# Mutations in a nanobody designed against soluble KIT ligand

The target was a Listeriaceae protein annotated as soluble KIT ligand, possibly a single domain of it.

Target sequence: MNVTQKLYISQKECFDTIVSSAIYDVKNATGKTVQRHKLEGHKYQRTMSNGALATTKIVQVKPYELYQFETSSRVNTHTTTYTIKSTSETTCEVTYNELIETEKTLNKMNNIIVGFMFGFFRKKRVKNLLKSIELSVINESKKKQEKSAAKSEQ

Starting nanobody, numbered sequentially like the target: QVQLQESGGGLVQAGGSLRLSCAASGRTLSDYVLGWFRQAPGTEREFVAAIDWSDIDTYYADSVKGRFTISIDKAKNTVYLQMNSLKPEDTAVYYCAAEGFSLFSGSTAYWGQGTQVTVSS

A model of the two together, with the target as the first chain:
């Protein structure tokens, strides 16, 4: 699946938000803080809601342009790529690409049926996910402006 | 973490009706799509119906369209499947499922444990 969304934030702001989310995830999963320049090649595990283990590998990081990771479980390998292209000094386009590889034989209770329920809503949900990057940046900017205004009045 | 629990299954005569419920607990479902899948003995699990929690958009498998209705009650954090004009072919274990997306893990899916529906002729 491939989804492109225009955002009213800069290429740098978009990329920094994605990377910060990844660093946050590593800390939540492992208790360790990984430095931004050491993200590429980093592997870590998390326990899924059903108790199964999943391994995430950060496959490729091209500053401001590309962030790619792969999450593998017994059932799926899910490769996600964010590609960011500047459209102006204050706007960008982000492209979400996913490749999902599933086991051909599915277990009765642990089967994951990729693409059925999710295929009908996936593009819309992904567009909302990408728009959430913009909202996060806007909300952080508002918090900084409010802090600066309050500090100036004191 | 989301936990899903189905209820409302049972034995019913052909042509009858049942209403399945799926109660969700844990985190808020505002960013999830929820749906129903079913599995008869010796078959693969198949899609039945789905609903987007945020805008109430729905989708149905062709085999159930016009007979089944999916709905939600946001106050009760519950998804329903109204099954009318039931056929013996609808006999299966029905599973509730939810999917959400995140920036750092991609898609995440949750499954209930299932509820048996048996339609006798």

All structures and effects described here were computed, and none was confirmed by experiment.

## L103V and S107A

In the nanobody's CDR3, Leu103 lay against target Ser21, Tyr82, Leu129 and Ile133, while Ser107 grazed target His78 and Arg122. Relative to the starting baseline, the pair was likely detrimental to binding. The candidate could not be placed reliably, but the shorter valine may have underfilled a largely hydrophobic pocket.

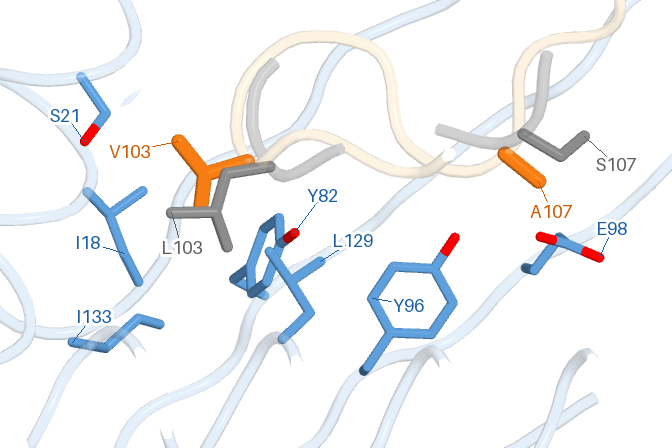
L103V and S107A near target Ser21, Tyr82, Leu129 and Ile133, with old side chains gray, new ones orange and target residues blue. Each close-up shows one of several predicted models, with close polar atoms joined by dashes; the text goes by what most predictions agree on, which may be fewer bonds.

## D55E, E99K and S105R

Asp55 (CDR2) and Glu99 (CDR3) formed salt bridges with target Lys124 and Arg122, respectively, and Ser105 skimmed target Arg46 and Phe69. The mutations severely compromised predicted affinity. No dependable complex emerged; two new positive charges facing a basic surface were a plausible cause.

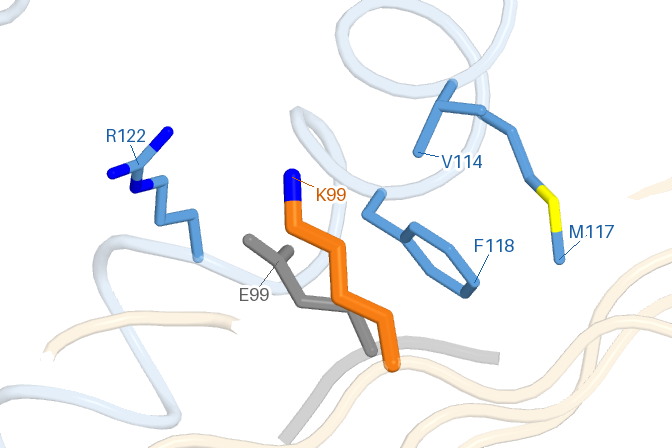
E99K with target Met117, Phe118 and Arg122.

## I51F and L103W

Ile51 (CDR2) lightly touched target Phe121, and Leu103 occupied the pocket by target Tyr82. The pair seemed to diminish modelled affinity. The binding mode was uncertain, although tryptophan may have suited the pocket less well than leucine.

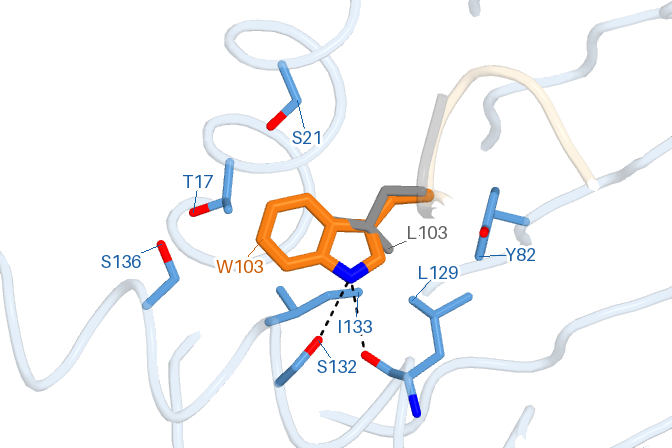
L103W with target Tyr82, Leu129, Ser132 and Ile133.

## F101L and F104A

Both phenylalanines were in CDR3, with Phe101 against target Arg122, Arg125 and Val126, and Phe104 against target Ser21 and Asp25. The pair was predicted to benefit binding and became the baseline. Leu101 met target Arg125, Val126 and Leu129, Ala104 met target Ser21 and Ala22, and the binder's Glu99 gained a hydrogen bond to the backbone of target Met117. Smaller side chains perhaps let the loop settle between the helices, though neither mutation was tested alone.

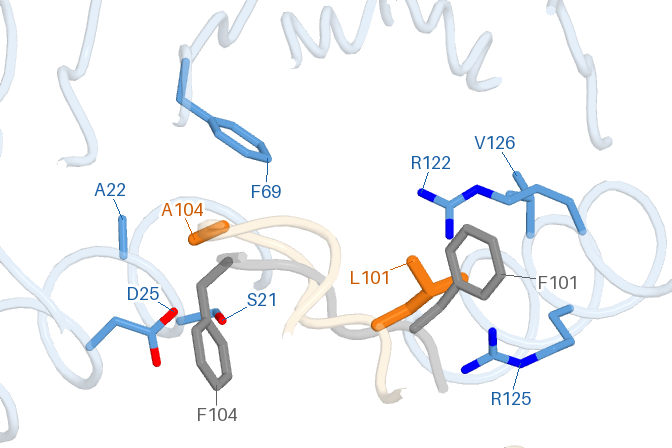
F101L and F104A with target Ser21, Asp25, Arg122, Arg125 and Val126.

## S102G and A109S

In CDR3, Ser102 hydrogen-bonded to target Asp25, and Ala109 brushed target Met48 and Met117. The mutations boosted predicted affinity and were carried forward. Gly102 only grazed target Leu129, Ser109 lay loosely by target Met48 and Ser49, and the bond to Asp25 was lost. These contacts did not explain the gain, but glycine may have eased the loop's conformation.

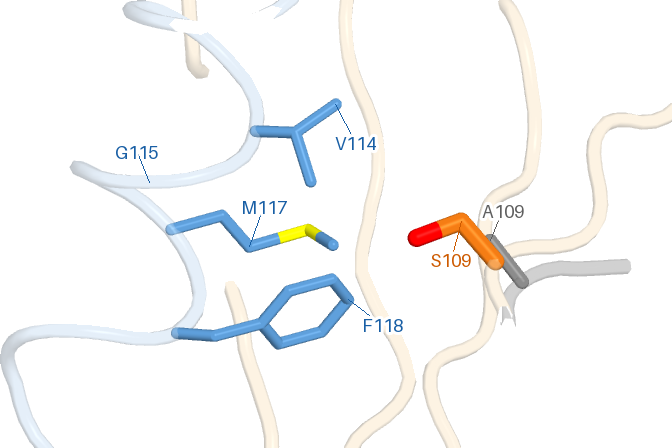
A109S with target Val114, Gly115, Met117 and Phe118.

## I51K, D55N and L103Y

Ile51 was peripheral, Asp55 paired with target Lys124, and Leu103 now also reached target Thr17 and Ile18. The trio seemed to diminish modelled affinity sharply. Lys51 made no lasting contact, and Asn55 lost the salt bridge. Tyr103 added hydrogen bonds to target Ser132 but no longer lay against target Ile18 or the Tyr82 side chain. The new bonds apparently could not offset poorer packing and charge pairing.

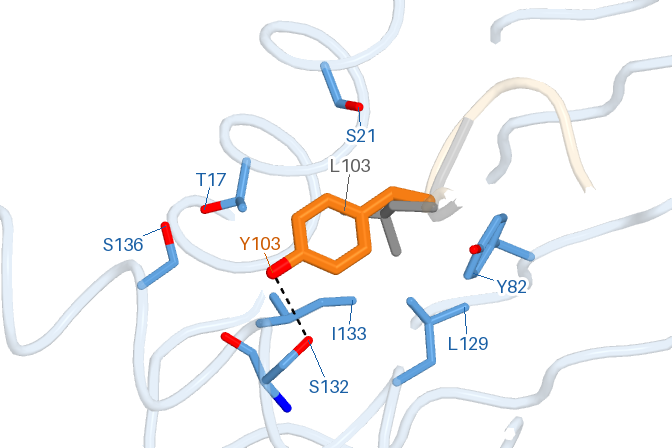
L103Y with target Thr17, Tyr82, Leu129, Ser132 and Ile133.

## D31Q, L101Y and L103G

Asp31 (CDR1) just reached target Arg125, while Leu101 and Leu103 flanked target Leu129. The combination was likely highly detrimental to binding, and no trustworthy complex was obtained. Glycine removed the side chain that filled the pocket, and tyrosine may have fitted position 101 poorly.

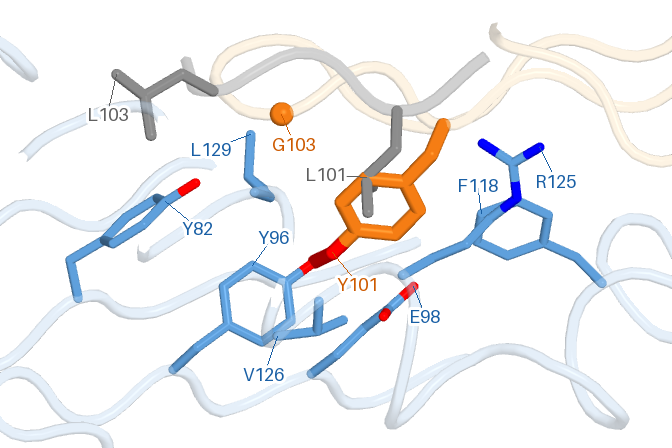
L101Y and L103G with target Tyr82, Tyr96, Arg125, Val126 and Leu129.

## G35Q and G106L

Gly35 (CDR1) had no persistent target contact, and Gly106 (CDR3) skimmed target Phe69. The mutations greatly compromised predicted affinity. Gln35 stayed clear of the target and Leu106 reached target Thr71 and His78, but the nanobody moved, separating its framework Phe37 and Phe47 from target Met117 and Phe120. Added bulk at one or both sites probably displaced it.

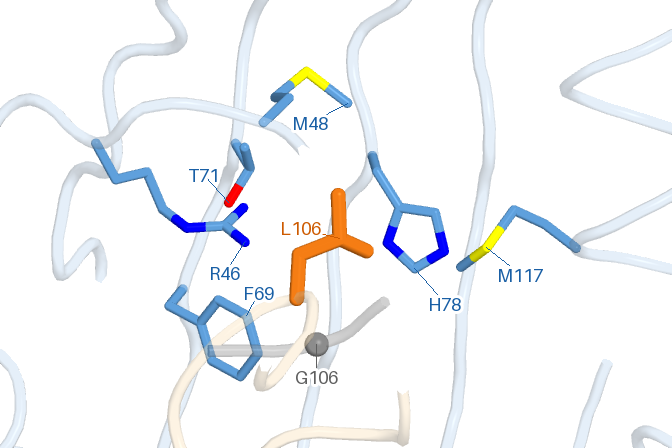
G106L with target Phe69, Thr71 and His78.

## Y32V and S107T

Tyr32 (CDR1) did not consistently touch the target, and Ser107 now hydrogen-bonded to target Arg122. The pair seemed to leave modelled affinity intact and was not adopted. Val32 brushed target Arg125, and Thr107 kept the bond, as its hydroxyl would allow. The loss of binder contacts with target Met117 and Ser49, from Ala97 and Trp111 respectively, had little apparent net cost.

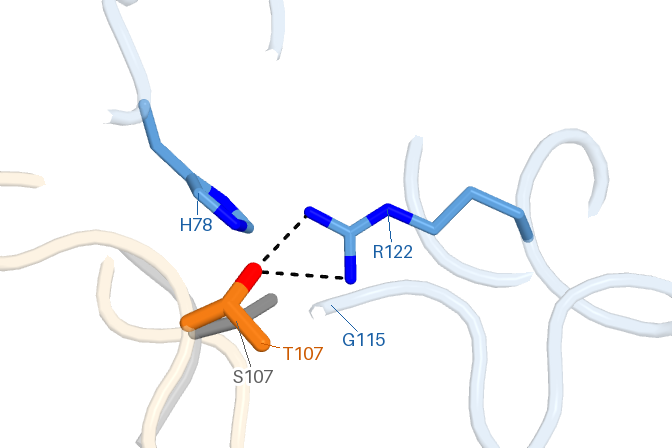
S107T with target His78, Gly115 and Arg122.

## A98S and Y110F

In CDR3, Ala98 grazed target Phe118, and Tyr110 rested on target Ser49. The pair was likely detrimental to binding relative to the baseline. Both replacements made the same contacts as before, leaving the decline unexplained.

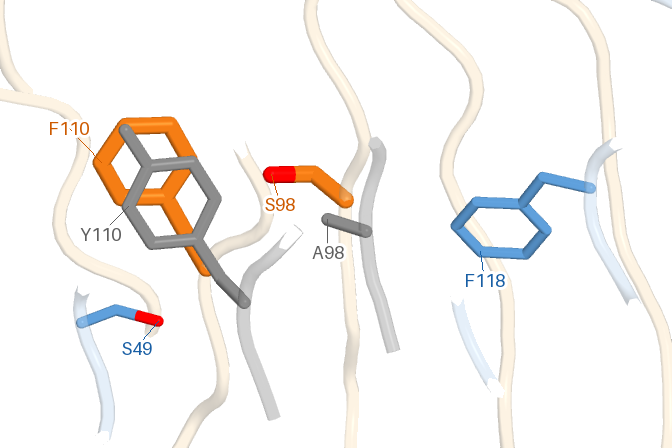
A98S and Y110F with target Ser49 and Phe118.

## L101F and S109A

These mutations restored two starting residues. Leu101 lay against target Arg125, Val126 and Leu129, and Ser109 sat near target Met48 and Ser49. The reversions compromised predicted affinity. Phe101 additionally reached target Tyr96 and Arg122, while Ala109 turned toward target Met117 and the backbone of binder Trp111 lost its bond to target Ser49. The larger ring may have unsettled the loop, but either reversion could have been responsible.

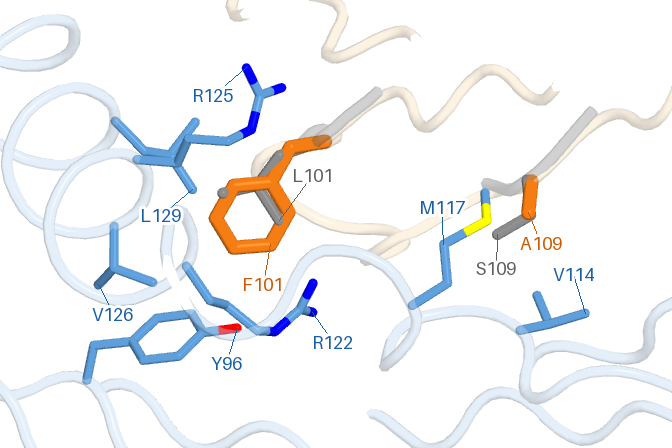
L101F and S109A with target Tyr96, Met117, Arg122, Arg125 and Leu129.

## V33Y and A104Y

Val33 (CDR1) nestled among target Phe118, Phe121 and Arg125, and Ala104 faced target Ser21 and Ala22. The pair seemed to diminish modelled affinity drastically. No reliable placement was found, suggesting that at least one of these close-fitting sites lacked room for tyrosine.

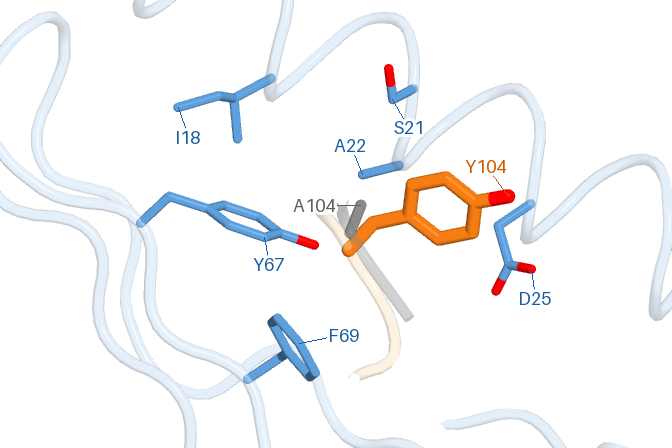
A104Y with target Ser21, Ala22, Asp25 and Tyr67.

## A104G and S107W

Ala104 touched the target helix at Ser21, and Ser107 bonded to target Arg122. The pair was likely neutral for binding, and the baseline was retained. The Gly104 backbone hydrogen-bonded to target Ser21 and Tyr67, while Trp107 lay against target His78, Arg122 and Arg125 and bonded to target Glu98. These gains may have been balanced by losses, including the salt bridge from binder Glu99 to target Arg122.

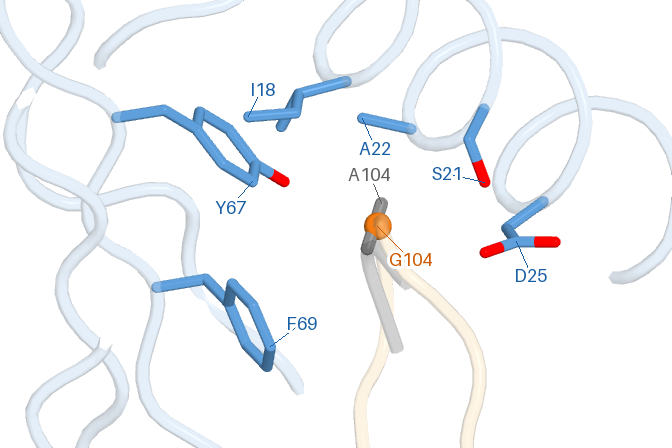
A104G with target Ser21, Ala22, Asp25 and Tyr67.

## Y32V, G100F and T108Y

Tyr32 was away from the target. In CDR3, Gly100 skimmed target Arg125, and Thr108 bonded to target Arg46 and touched target Met48. The mutations boosted predicted affinity and formed the new baseline. Val32 and Phe100 only grazed Arg125, while Tyr108 kept the Met48 contact without the bond. Aromatic rings often sit well against methionine, but the contacts gave no clear explanation. Y32V had earlier been part of a neutral pair, which pointed tentatively to the CDR3 mutations.

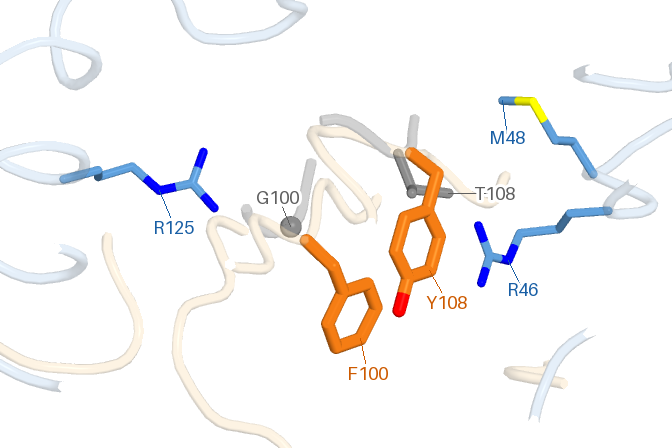
G100F and T108Y with target Arg46, Met48 and Arg125.

## L101F and L103W

Leu101 rested on the target helix at Arg125, Val126 and Leu129, and Leu103 lay between target Tyr82 and Ile133. The pair seemed to diminish modelled affinity steeply. Phe101 again reached target Tyr96, and Trp103 extended to target Ser132 and Ser136, forming new hydrogen bonds. However, binder Asp52 lost contact with target Phe121. The two rings may have propped the nanobody away from its best fit.

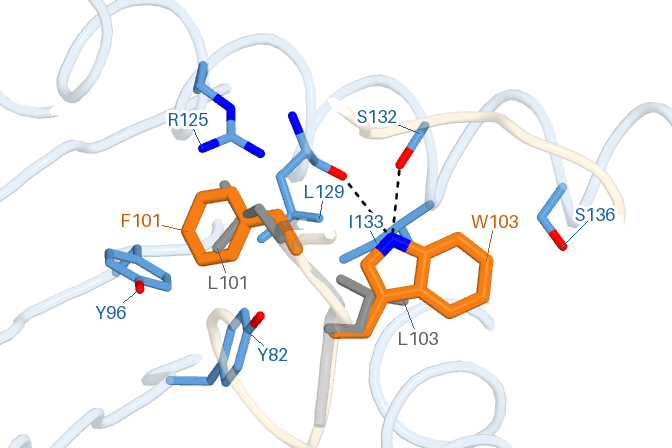
L101F and L103W with target Tyr82, Tyr96, Arg125, Leu129 and Ser132.

## T58G and Y110V

Thr58 (CDR2) brushed target Phe121, and Tyr110 was now only marginally in contact with target Ser49. The pair was likely very detrimental to binding. Gly58 lost its contact and Val110 still grazed Ser49. Elsewhere, binder Phe47 left target Phe118 and Phe120 for Met117, and binder Ala50 also left Phe120. The effect was probably indirect, perhaps through weaker support for the binding face.

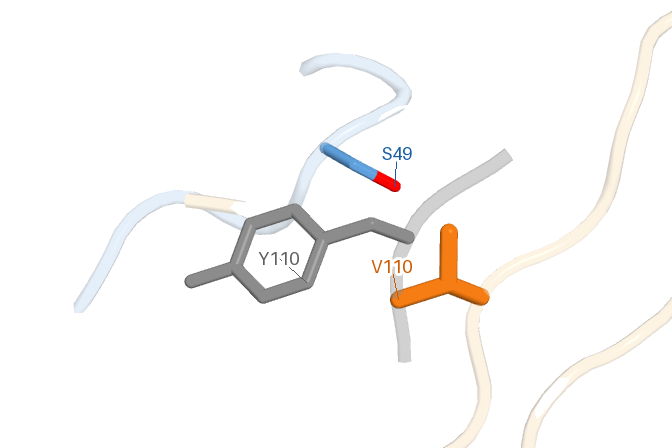
Y110V with target Ser49.

## D31G, Y59D and Y108R

The Asp31 backbone bonded to target Arg125, Tyr59 (CDR2) covered target Phe120 and Phe121, and Tyr108 lay on target Met48. The mutations severely compromised predicted affinity. Gly31 lost the bond, Asp59 retained only Phe120, and Arg108 sat beside the like-charged target Arg46. Binder Asp52 also lost target Phe121 and Lys124. Reduced aromatic packing and charge repulsion probably both contributed.

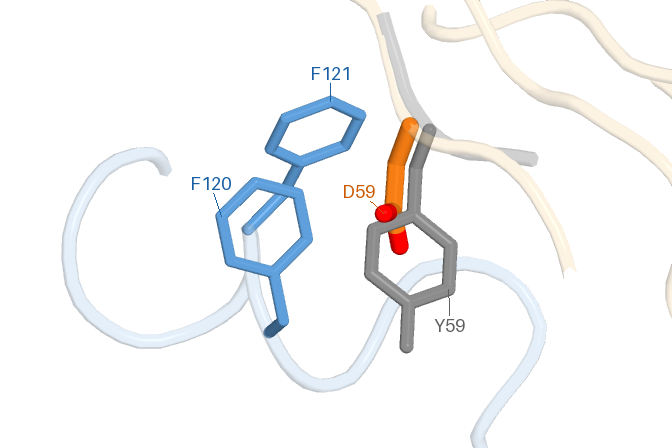
Y59D with target Phe120 and Phe121.

## Final design and target preferences

The best design carried Y32V, G100F, F101L, S102G, F104A, T108Y and A109S. It was predicted to bind far better than the start, with a confidently modelled interface.

Final sequence: QVQLQESGGGLVQAGGSLRLSCAASGRTLSDVVLGWFRQAPGTEREFVAAIDWSDIDTYYADSVKGRFTISIDKAKNTVYLQMNSLKPEDTAVYYCAAEFLGLASGSYSYWGQGTQVTVSS

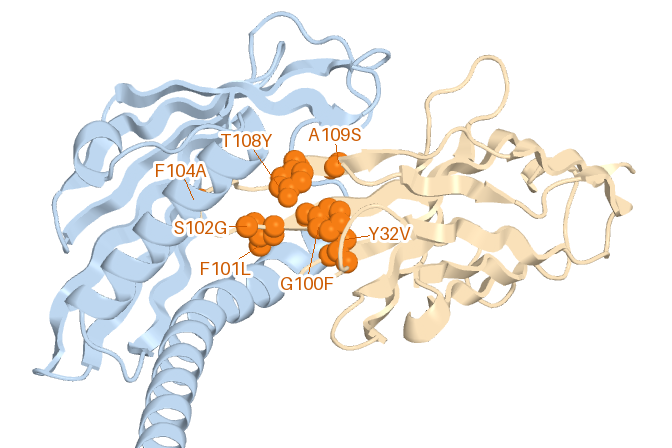
The final complex, with the target pale blue, the nanobody pale orange and side chains that differ from the start as orange spheres.

The predictions favored hydrophobic cover for target Met117, Phe118, Phe120 and Phe121, supplied by binder Val33, Phe37, Phe47, Ala50 and Tyr59. They also favored acidic partners for the adjacent basic residues: binder Asp52, Asp55 and Asp57 paired with target Lys124, and binder Glu99 with target Arg125.

In CDR3, the preferred arrangement placed Leu101 against target Val126 and Leu129, and Leu103 in the pocket by target Tyr82 and Ile133. Every candidate replacing Leu103 fared worse, although each carried other mutations. A small residue at binder position 104 suited target Ser21 and Ala22, and Tyr108 was accommodated on target Met48. Binder position 107 accepted serine, threonine or tryptophan in the combinations tried.

The predictions argued against positive charges near target Arg46 and Arg122, aromatic rings at binder positions 101 and 103, and combinations that enlarged binder positions 33 and 104 or 35 and 106. Close fit and complementary charge appeared to matter more than additional contacts.